# Mutating an antibody Fv against a DUF6881 protein

The target is a DUF6881 domain-containing protein from Micrococcales: MISYLKVVWHHEFDDEPVFLFSEIEDGWEIRKVEKFRDGRSQYAGPEGSTGDTMLSETPMPSPAEIAEDPQFTLETIDTEDFDLEWRGAGGG

The starting Fv, with its heavy and light chains each numbered sequentially, is: VH: EVQLVESGGGLVQPGGSLRLSCAASGFTVSNYRIHWVRQAPGKGLEWVAYIRIGRGSTYYADSVKGRFTISADTSKNTAYLQMNSLRAEDTAVYYCARDFRLGLIPLPVFAYWGQGTLVTVSS VL: DIQMTQSPSSLSASVGDRVTITCRASQSIDNYLAWYQQKPGKAPKLLIYSASTLQSGVPSRFSGSRSGTDFTLTISSLQPEDFATYYCQQHDNRRPITFGQGTKVEIK

Folding the sequences together gives this model.
Amino acid sequence: MISYLKVVWHHEFDDEPVFLFSEIEDGWEIRKVEKFRDGRSQYAGPEGSTGDTMLSETPMPSPAEIAEDPQFTLETIDTEDFDLEWRGAGGG
Amino acid sequence: EVQLVESGGGLVQPGGSLRLSCAASGFTVSNYRIHWVRQAPGKGLEWVAYIRIGRGSTYYADSVKGRFTISADTSKNTAYLQMNSLRAEDTAVYYCARDFRLGLIPLPVFAYWGQGTLVTVSS
Amino acid sequence: DIQMTQSPSSLSASVGDRVTITCRASQSIDNYLAWYQQKPGKAPKLLIYSASTLQSGVPSRFSGSRSGTDFTLTISSLQPEDFATYYCQQHDNRRPITFGQGTKVEIK
């Protein structure tokens, strides 16, 4: 099962992403886009990564677990939404 | 395998300086945050500082801010802790530790630690 | 800063005993809590993170739980190698990292 998430991460750090986009297969993140406050994007996936962006080293939390944490706002997105961000970050 | 090895500890006079090294192997330091955690003899653990090498960001505990500087040399896969204006209360074993990427965001959870290096600040 | 208060400061127990150690956060930290084991002369060893997730390679006799701001480490049947000092640590990345003061588990 492949699913896609968009998470808004509410914080005041300048060096952490504010949007997190994940492609998830069977509970594991297989592609990621991090978008920063200045509009810059970084990615990680099977063919490589940019910056210090990395795929999760553990299974992803469930949508319910993410939604319970007030530092996050969760949106379910589709493949087309994810691929737009993926290509915008430089992913092929 | 992931390894972290501290070095550079020793005996130093109050007001003196010392530079600790944290040599990493089995991973690329620029992909992670490297932390320093210290433990005074017979006491608990105290977080000191971290560096996010990929962004060049550094953060310090209030107790060391202005006196300690954390840095890294990616060509040597090594992080450093420059300790200046040392005080007796800085006497501790100093560990370096690596966080790991957990799920949605990186969390400062330390699965990997070095063996520690002892710093003694004494007249 | 978030203060982490462990109890008890020390305890004596026998092999086979069930041991419970508590850690209280001064403010909500959600499930962002880790437990470490430390033996004399050694670096801490991660046991549990995210309040209840067991680290790879850690025996299943260790478990963690949360009730509000109270967190519990349980060793279901104490083994000889479990005599050590245990530390909790909050790992909310929005807050300065803080540890509990430690709980020493000694042989009775």

Nothing here is measured in a lab: all structures are predicted, and each effect is judged from the computed interface.

1. Problem: What does heavy-chain I105M do in CDR-H3? Solution: The predicted effect is neutral. Methionine lies against target W9 and F72 just as isoleucine does, suggesting that this aromatic patch accepts either a branched or a flexible hydrophobic side chain. The starting design remains the parent, on which the next variant is built.

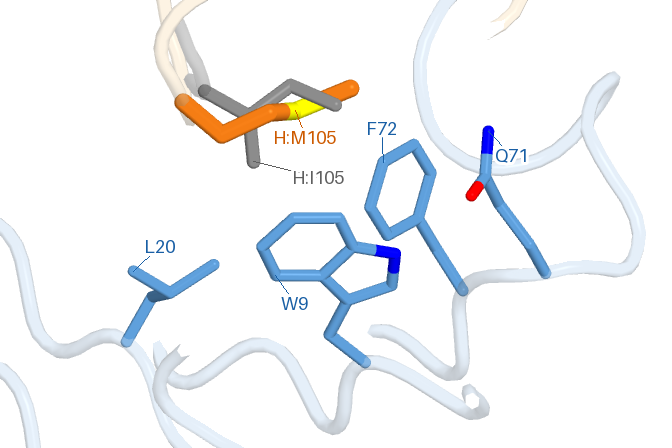
Heavy-chain I105M, with the old side chain in gray, the new one in orange and target W9, L20, Q71 and F72 in blue. Throughout, dashed lines are the polar contacts of just the one model drawn; the text follows the consensus of the predictions, so the two can differ.

2. Problem: How does adding a hydroxyl to CDR-H3, through heavy-chain F100Y, affect the design? Solution: Predicted binding stays about level. Tyrosine keeps the contact with target E57 and also reaches target T58, but the backbone of heavy-chain G103 loses its hydrogen bond to that threonine. These shifts may offset each other, and the mutation is dropped.

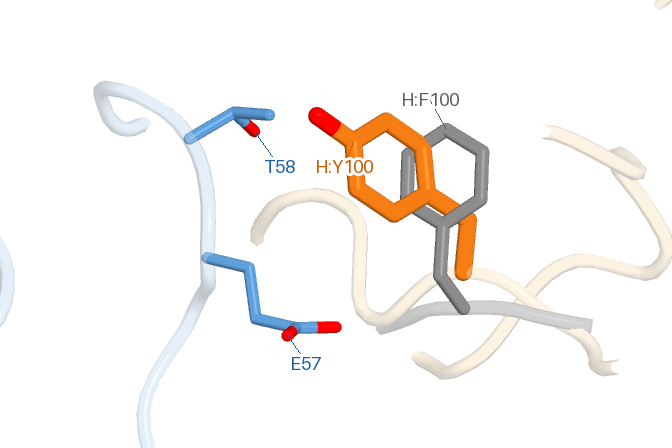
Heavy-chain F100Y beside target E57 and T58.

3. Problem: What follows from pairing heavy-chain Y32F in CDR-H1 with heavy-chain I105V in CDR-H3? Solution: The modelled interface holds steady. Phenylalanine still rests on target M54 but lacks the hydroxyl that bonded to target E57, which now forms a salt bridge with heavy-chain R98. The smaller valine still reaches target W9 and F72. Neither mutation is carried forward.

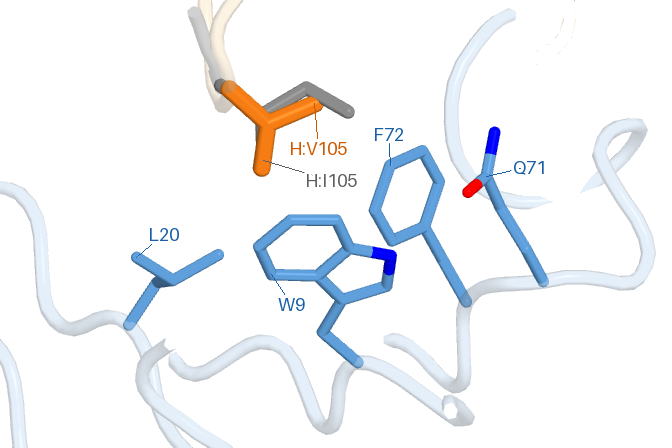
Heavy-chain I105V with target W9, L20, Q71 and F72.

4. Problem: Light-chain D30F exchanges an acid for an aromatic ring in CDR-L1; what is the result? Solution: This variant is predicted to bind far more tightly. The aspartate sits near another negative charge, target D69, whereas phenylalanine lies against target E68 and D69. Relief of repulsion and added packing probably both contribute. The variant becomes the parent.

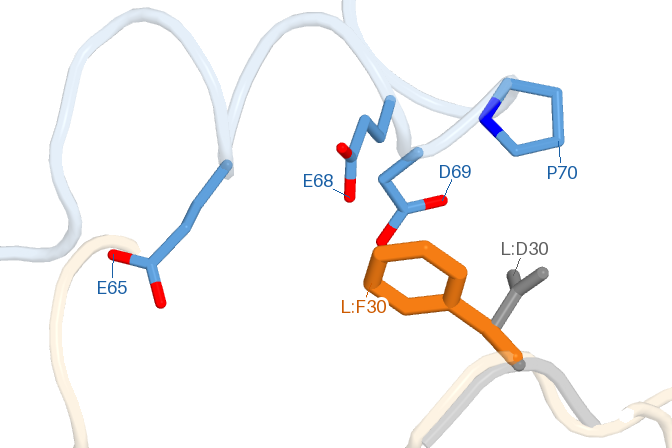
Light-chain D30F near target E65, E68, D69 and P70.

5. Problem: What happens when heavy-chain G54P stiffens CDR-H2? Solution: There is no appreciable change in predicted binding. Proline settles against target D52, which glycine only grazes. Next door, however, heavy-chain R55 loses its salt bridges to target E16 and E34 and its hydrogen bond to the target D15 backbone. The parent stands.

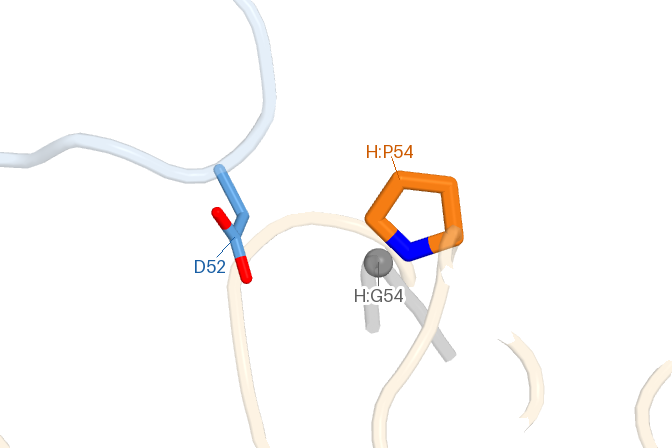
Heavy-chain G54P next to target D52.

6. Problem: How does the design respond to heavy-chain R55N, which puts a short, neutral amide in CDR-H2? Solution: The modelled interface improves. Arginine forms salt bridges with target E16, E34 and D52 and touches target D15 and F36, while asparagine simply hydrogen-bonds to target D15. The lost contacts would suggest the opposite outcome. Heavy-chain R52 does gain a hydrogen bond to the target D15 backbone, so a smaller, uncharged neighbor may let it sit better. The mutation is kept.

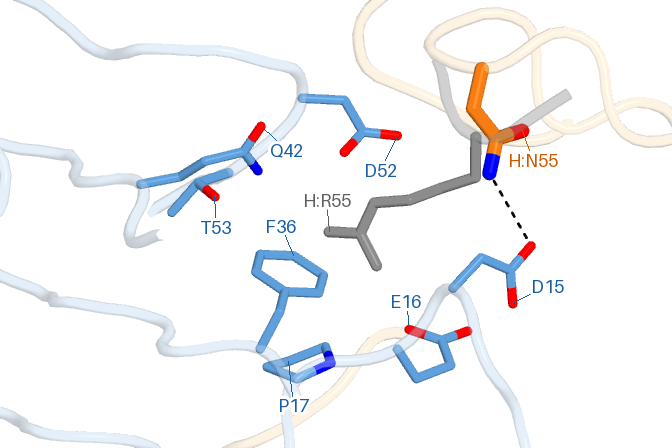
Heavy-chain R55N among target D15, E16, F36 and D52.

7. Problem: What comes of replacing a CDR-H3 ring with a branched side chain in heavy-chain F100L? Solution: The predicted effect is negative. In this parent, phenylalanine covers target E57 and T58, whereas leucine scarcely reaches the glutamate. Lost packing is the likely cost, and phenylalanine stays.

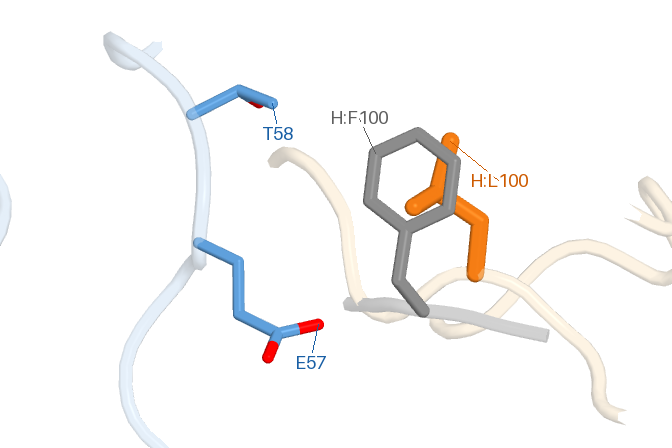
Heavy-chain F100L with target E57 and T58.

8. Problem: What do heavy-chain Y32F in CDR-H1 and heavy-chain R101Y in CDR-H3 do together? Solution: The pair is predicted to boost binding. Phenylalanine stays on target M54 but lets go of target E57. Replacing the arginine gives up a salt bridge to target E34, yet also removes a positive charge near target K32. The new tyrosine lies along target M54, S56 and E57, preserves the backbone hydrogen bonds to that glutamate, and bonds to the target backbone at D52 instead of M54. Charge relief is a plausible reason, although neither mutation is tested alone. Both join the parent.

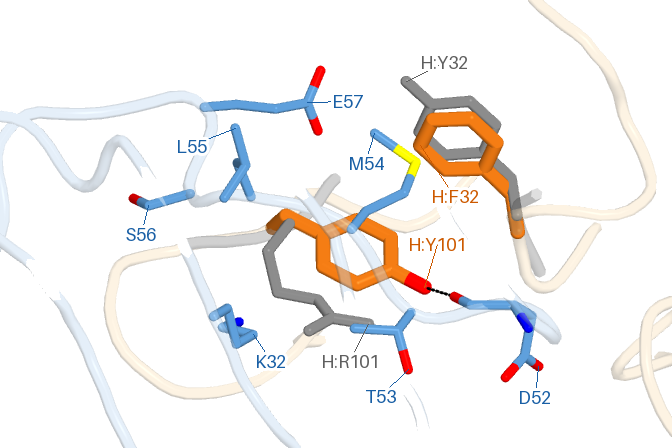
Heavy-chain R101Y and Y32F with target K32, D52, M54, S56 and E57.

9. Problem: Heavy-chain R52K swaps one positive residue for another in CDR-H2; how does it fare? Solution: The modelled interface deteriorates sharply. Lysine retains the salt bridges to target E16 and D52 and the hydrogen bond to the target D15 backbone, but loses the salt bridge to that residue's side chain. Arginine's broad guanidinium group can probably span this acidic cluster in a way that a single amine cannot. Arginine is retained.

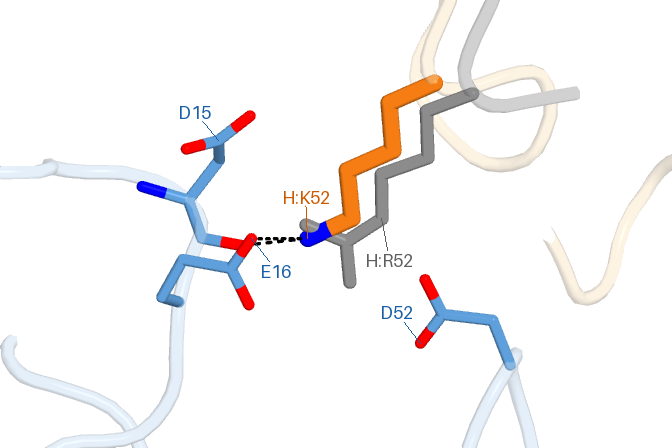
Heavy-chain R52K facing target D15, E16 and D52.

10. Problem: What does heavy-chain N55R do in the current parent? Solution: It is predicted to diminish binding greatly. Arginine regains its salt bridges to target E16, E34 and D52, while heavy-chain R52 loses its hydrogen bond to the target D15 backbone. This mirrors variant 6 and suggests that the two arginines compete for the same acids. The parent keeps asparagine.

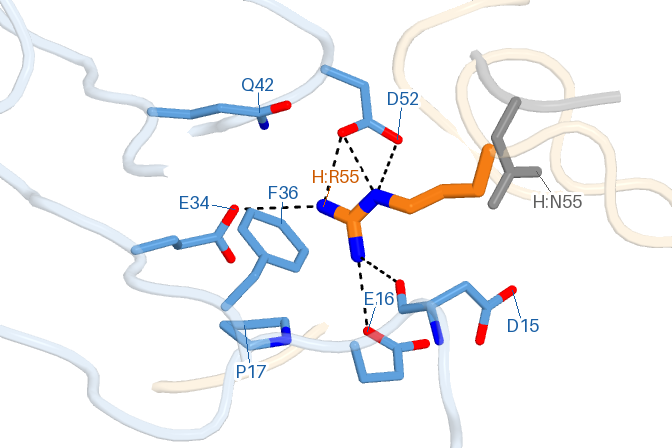
Heavy-chain N55R among target D15, E16, E34, F36 and D52.

11. Problem: How does heavy-chain F100L behave now that heavy-chain F32 and Y101 are present? Solution: Predicted binding is essentially unchanged. Leucine gives up target T58 but this time rests against target E57. The contrast with variant 7 suggests that the need for a ring depends on the surrounding residues. The mutation is not adopted.

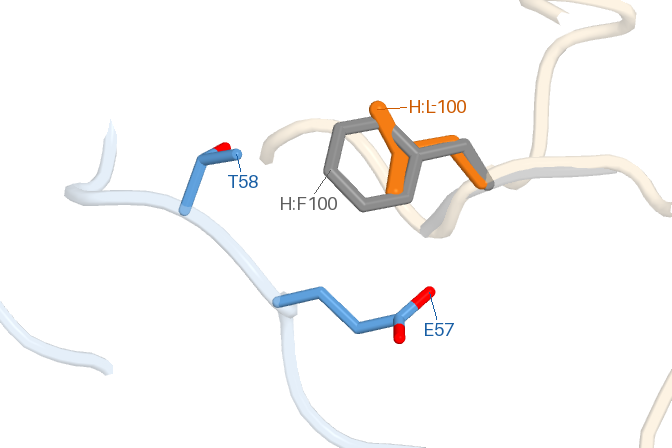
Heavy-chain F100L alongside target E57 and T58.

12. Problem: What is the effect of light-chain F30D, which returns aspartate to CDR-L1? Solution: The variant is predicted to bind much more weakly. The ring's contacts with target E68, D69 and P70 disappear, and a negative charge again sits close to target D69. This supports the reading of variant 4, and the parent is unchanged.

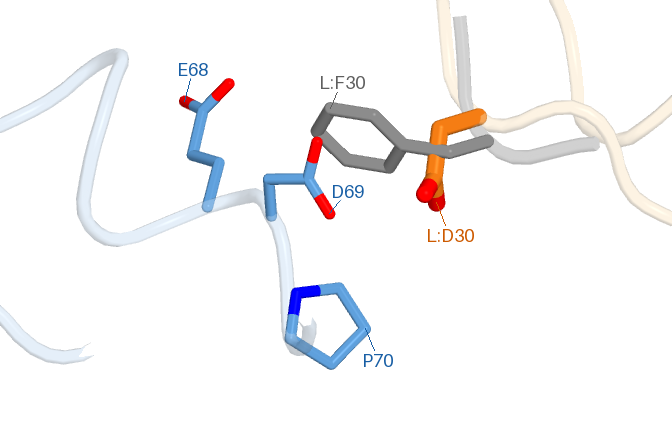
Light-chain F30D near target E68, D69 and P70.

13. Problem: What does moving a side-chain branch in CDR-H3, through heavy-chain L102I, change? Solution: The modelled interface fares about the same. Leucine leans on target T58, while isoleucine only brushes target S56 and T58, so this packing seems to contribute little. Leucine stays.

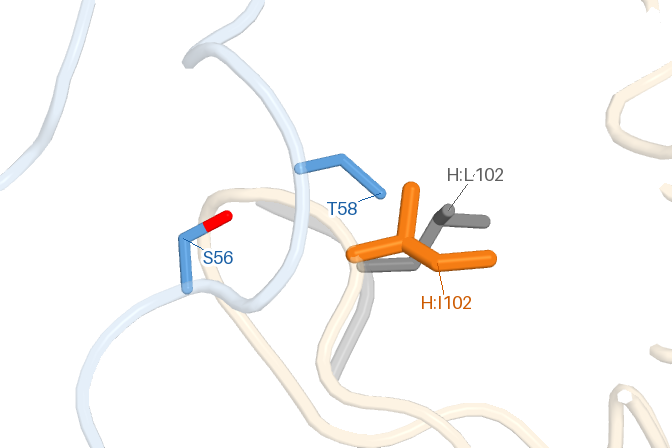
Heavy-chain L102I beside target S56 and T58.

14. Problem: What happens when heavy-chain V29F in CDR-H1 accompanies heavy-chain N55R in CDR-H2? Solution: The predicted effect is strongly negative. Neither valine nor phenylalanine makes a lasting target contact. The arginine again engages the acidic cluster, as heavy-chain R52 loses its bond to the target D15 backbone and heavy-chain R33 loses its salt bridge to target E16. Variant 10 shows that the arginine alone can cause a large drop, leaving the phenylalanine's role unknown. Both mutations are discarded.

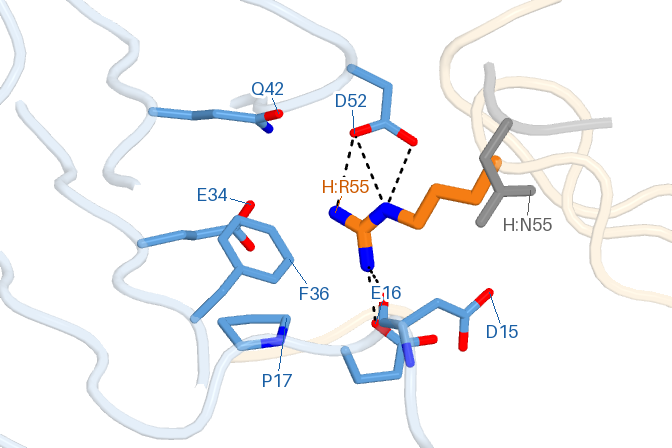
Heavy-chain N55R with target D15, E16, E34, F36 and D52.

15. Problem: How does heavy-chain L107Y, farther along CDR-H3, turn out? Solution: The predicted effect is positive. Leucine has no consistent contact with the target, but the longer tyrosine hydrogen-bonds to target Q71. It apparently adds a polar anchor without disturbing the other contacts. This variant becomes the parent.

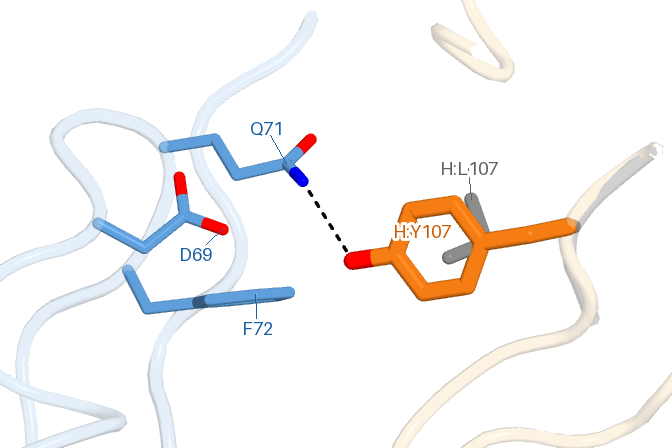
Heavy-chain L107Y near target D69, Q71 and F72.

16. Problem: What results from combining heavy-chain F32Y in CDR-H1 with heavy-chain Y107L in CDR-H3? Solution: The modelled interface deteriorates. The CDR-H1 tyrosine recovers its hydrogen bond to target E57, but leucine forfeits the one to target Q71. Heavy-chain Y101 also loses contact with target S56, and light-chain F30 with target P70. Variant 15 points to the leucine as a likely cause, though this variant cannot separate the two effects. The parent is kept.

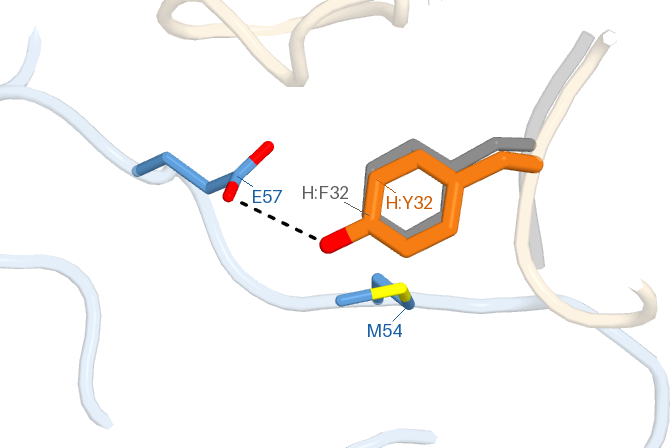
Heavy-chain F32Y beside target M54 and E57.

The best design overall is variant 15, which carries light-chain D30F and heavy-chain Y32F, R55N, R101Y and L107Y. Its interface is confidently modelled, and it is predicted to bind far more tightly than the starting Fv.

Its sequence is: VH: EVQLVESGGGLVQPGGSLRLSCAASGFTVSNFRIHWVRQAPGKGLEWVAYIRIGNGSTYYADSVKGRFTISADTSKNTAYLQMNSLRAEDTAVYYCARDFYLGLIPYPVFAYWGQGTLVTVSS VL: DIQMTQSPSSLSASVGDRVTITCRASQSIFNYLAWYQQKPGKAPKLLIYSASTLQSGVPSRFSGSRSGTDFTLTISSLQPEDFATYYCQQHDNRRPITFGQGTKVEIK

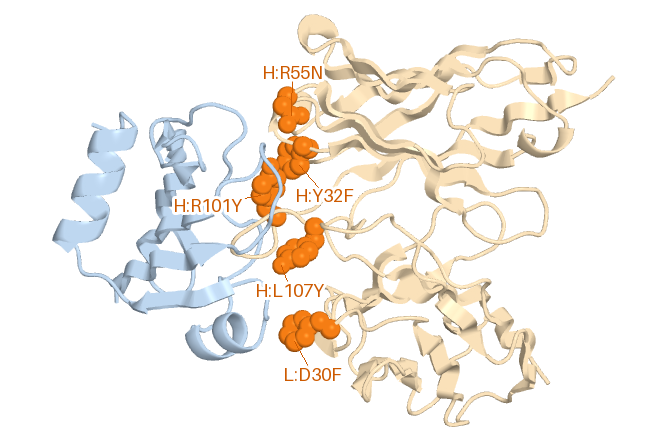
The final complex, with the target in pale blue, the binder in pale orange and the side chains that differ from the start as orange spheres.

At the acidic cluster of target D15, E16 and D52, the predictions favor arginine at heavy-chain 52, accompanied by a small, neutral asparagine at heavy-chain 55. Beside target E68, D69 and P70, they favor an uncharged ring at light-chain 30, and at target Q71 a hydrogen-bonding tyrosine from heavy-chain 107. Along target M54 to T58, they prefer heavy-chain F32 and Y101 as a pair, with an aromatic residue the safer choice at heavy-chain 100. Hydrophobic heavy-chain L104 and I105 cover the patch around target V7, W9 and F72; the former is never varied, and the latter appears to tolerate methionine or valine.

The predictions argue against aspartate at light-chain 30, lysine at heavy-chain 52 and arginine at heavy-chain 55. Even on this acidic surface, extra salt bridges can accompany weaker predicted binding, so a new charge is best judged together with its effect on neighboring residues.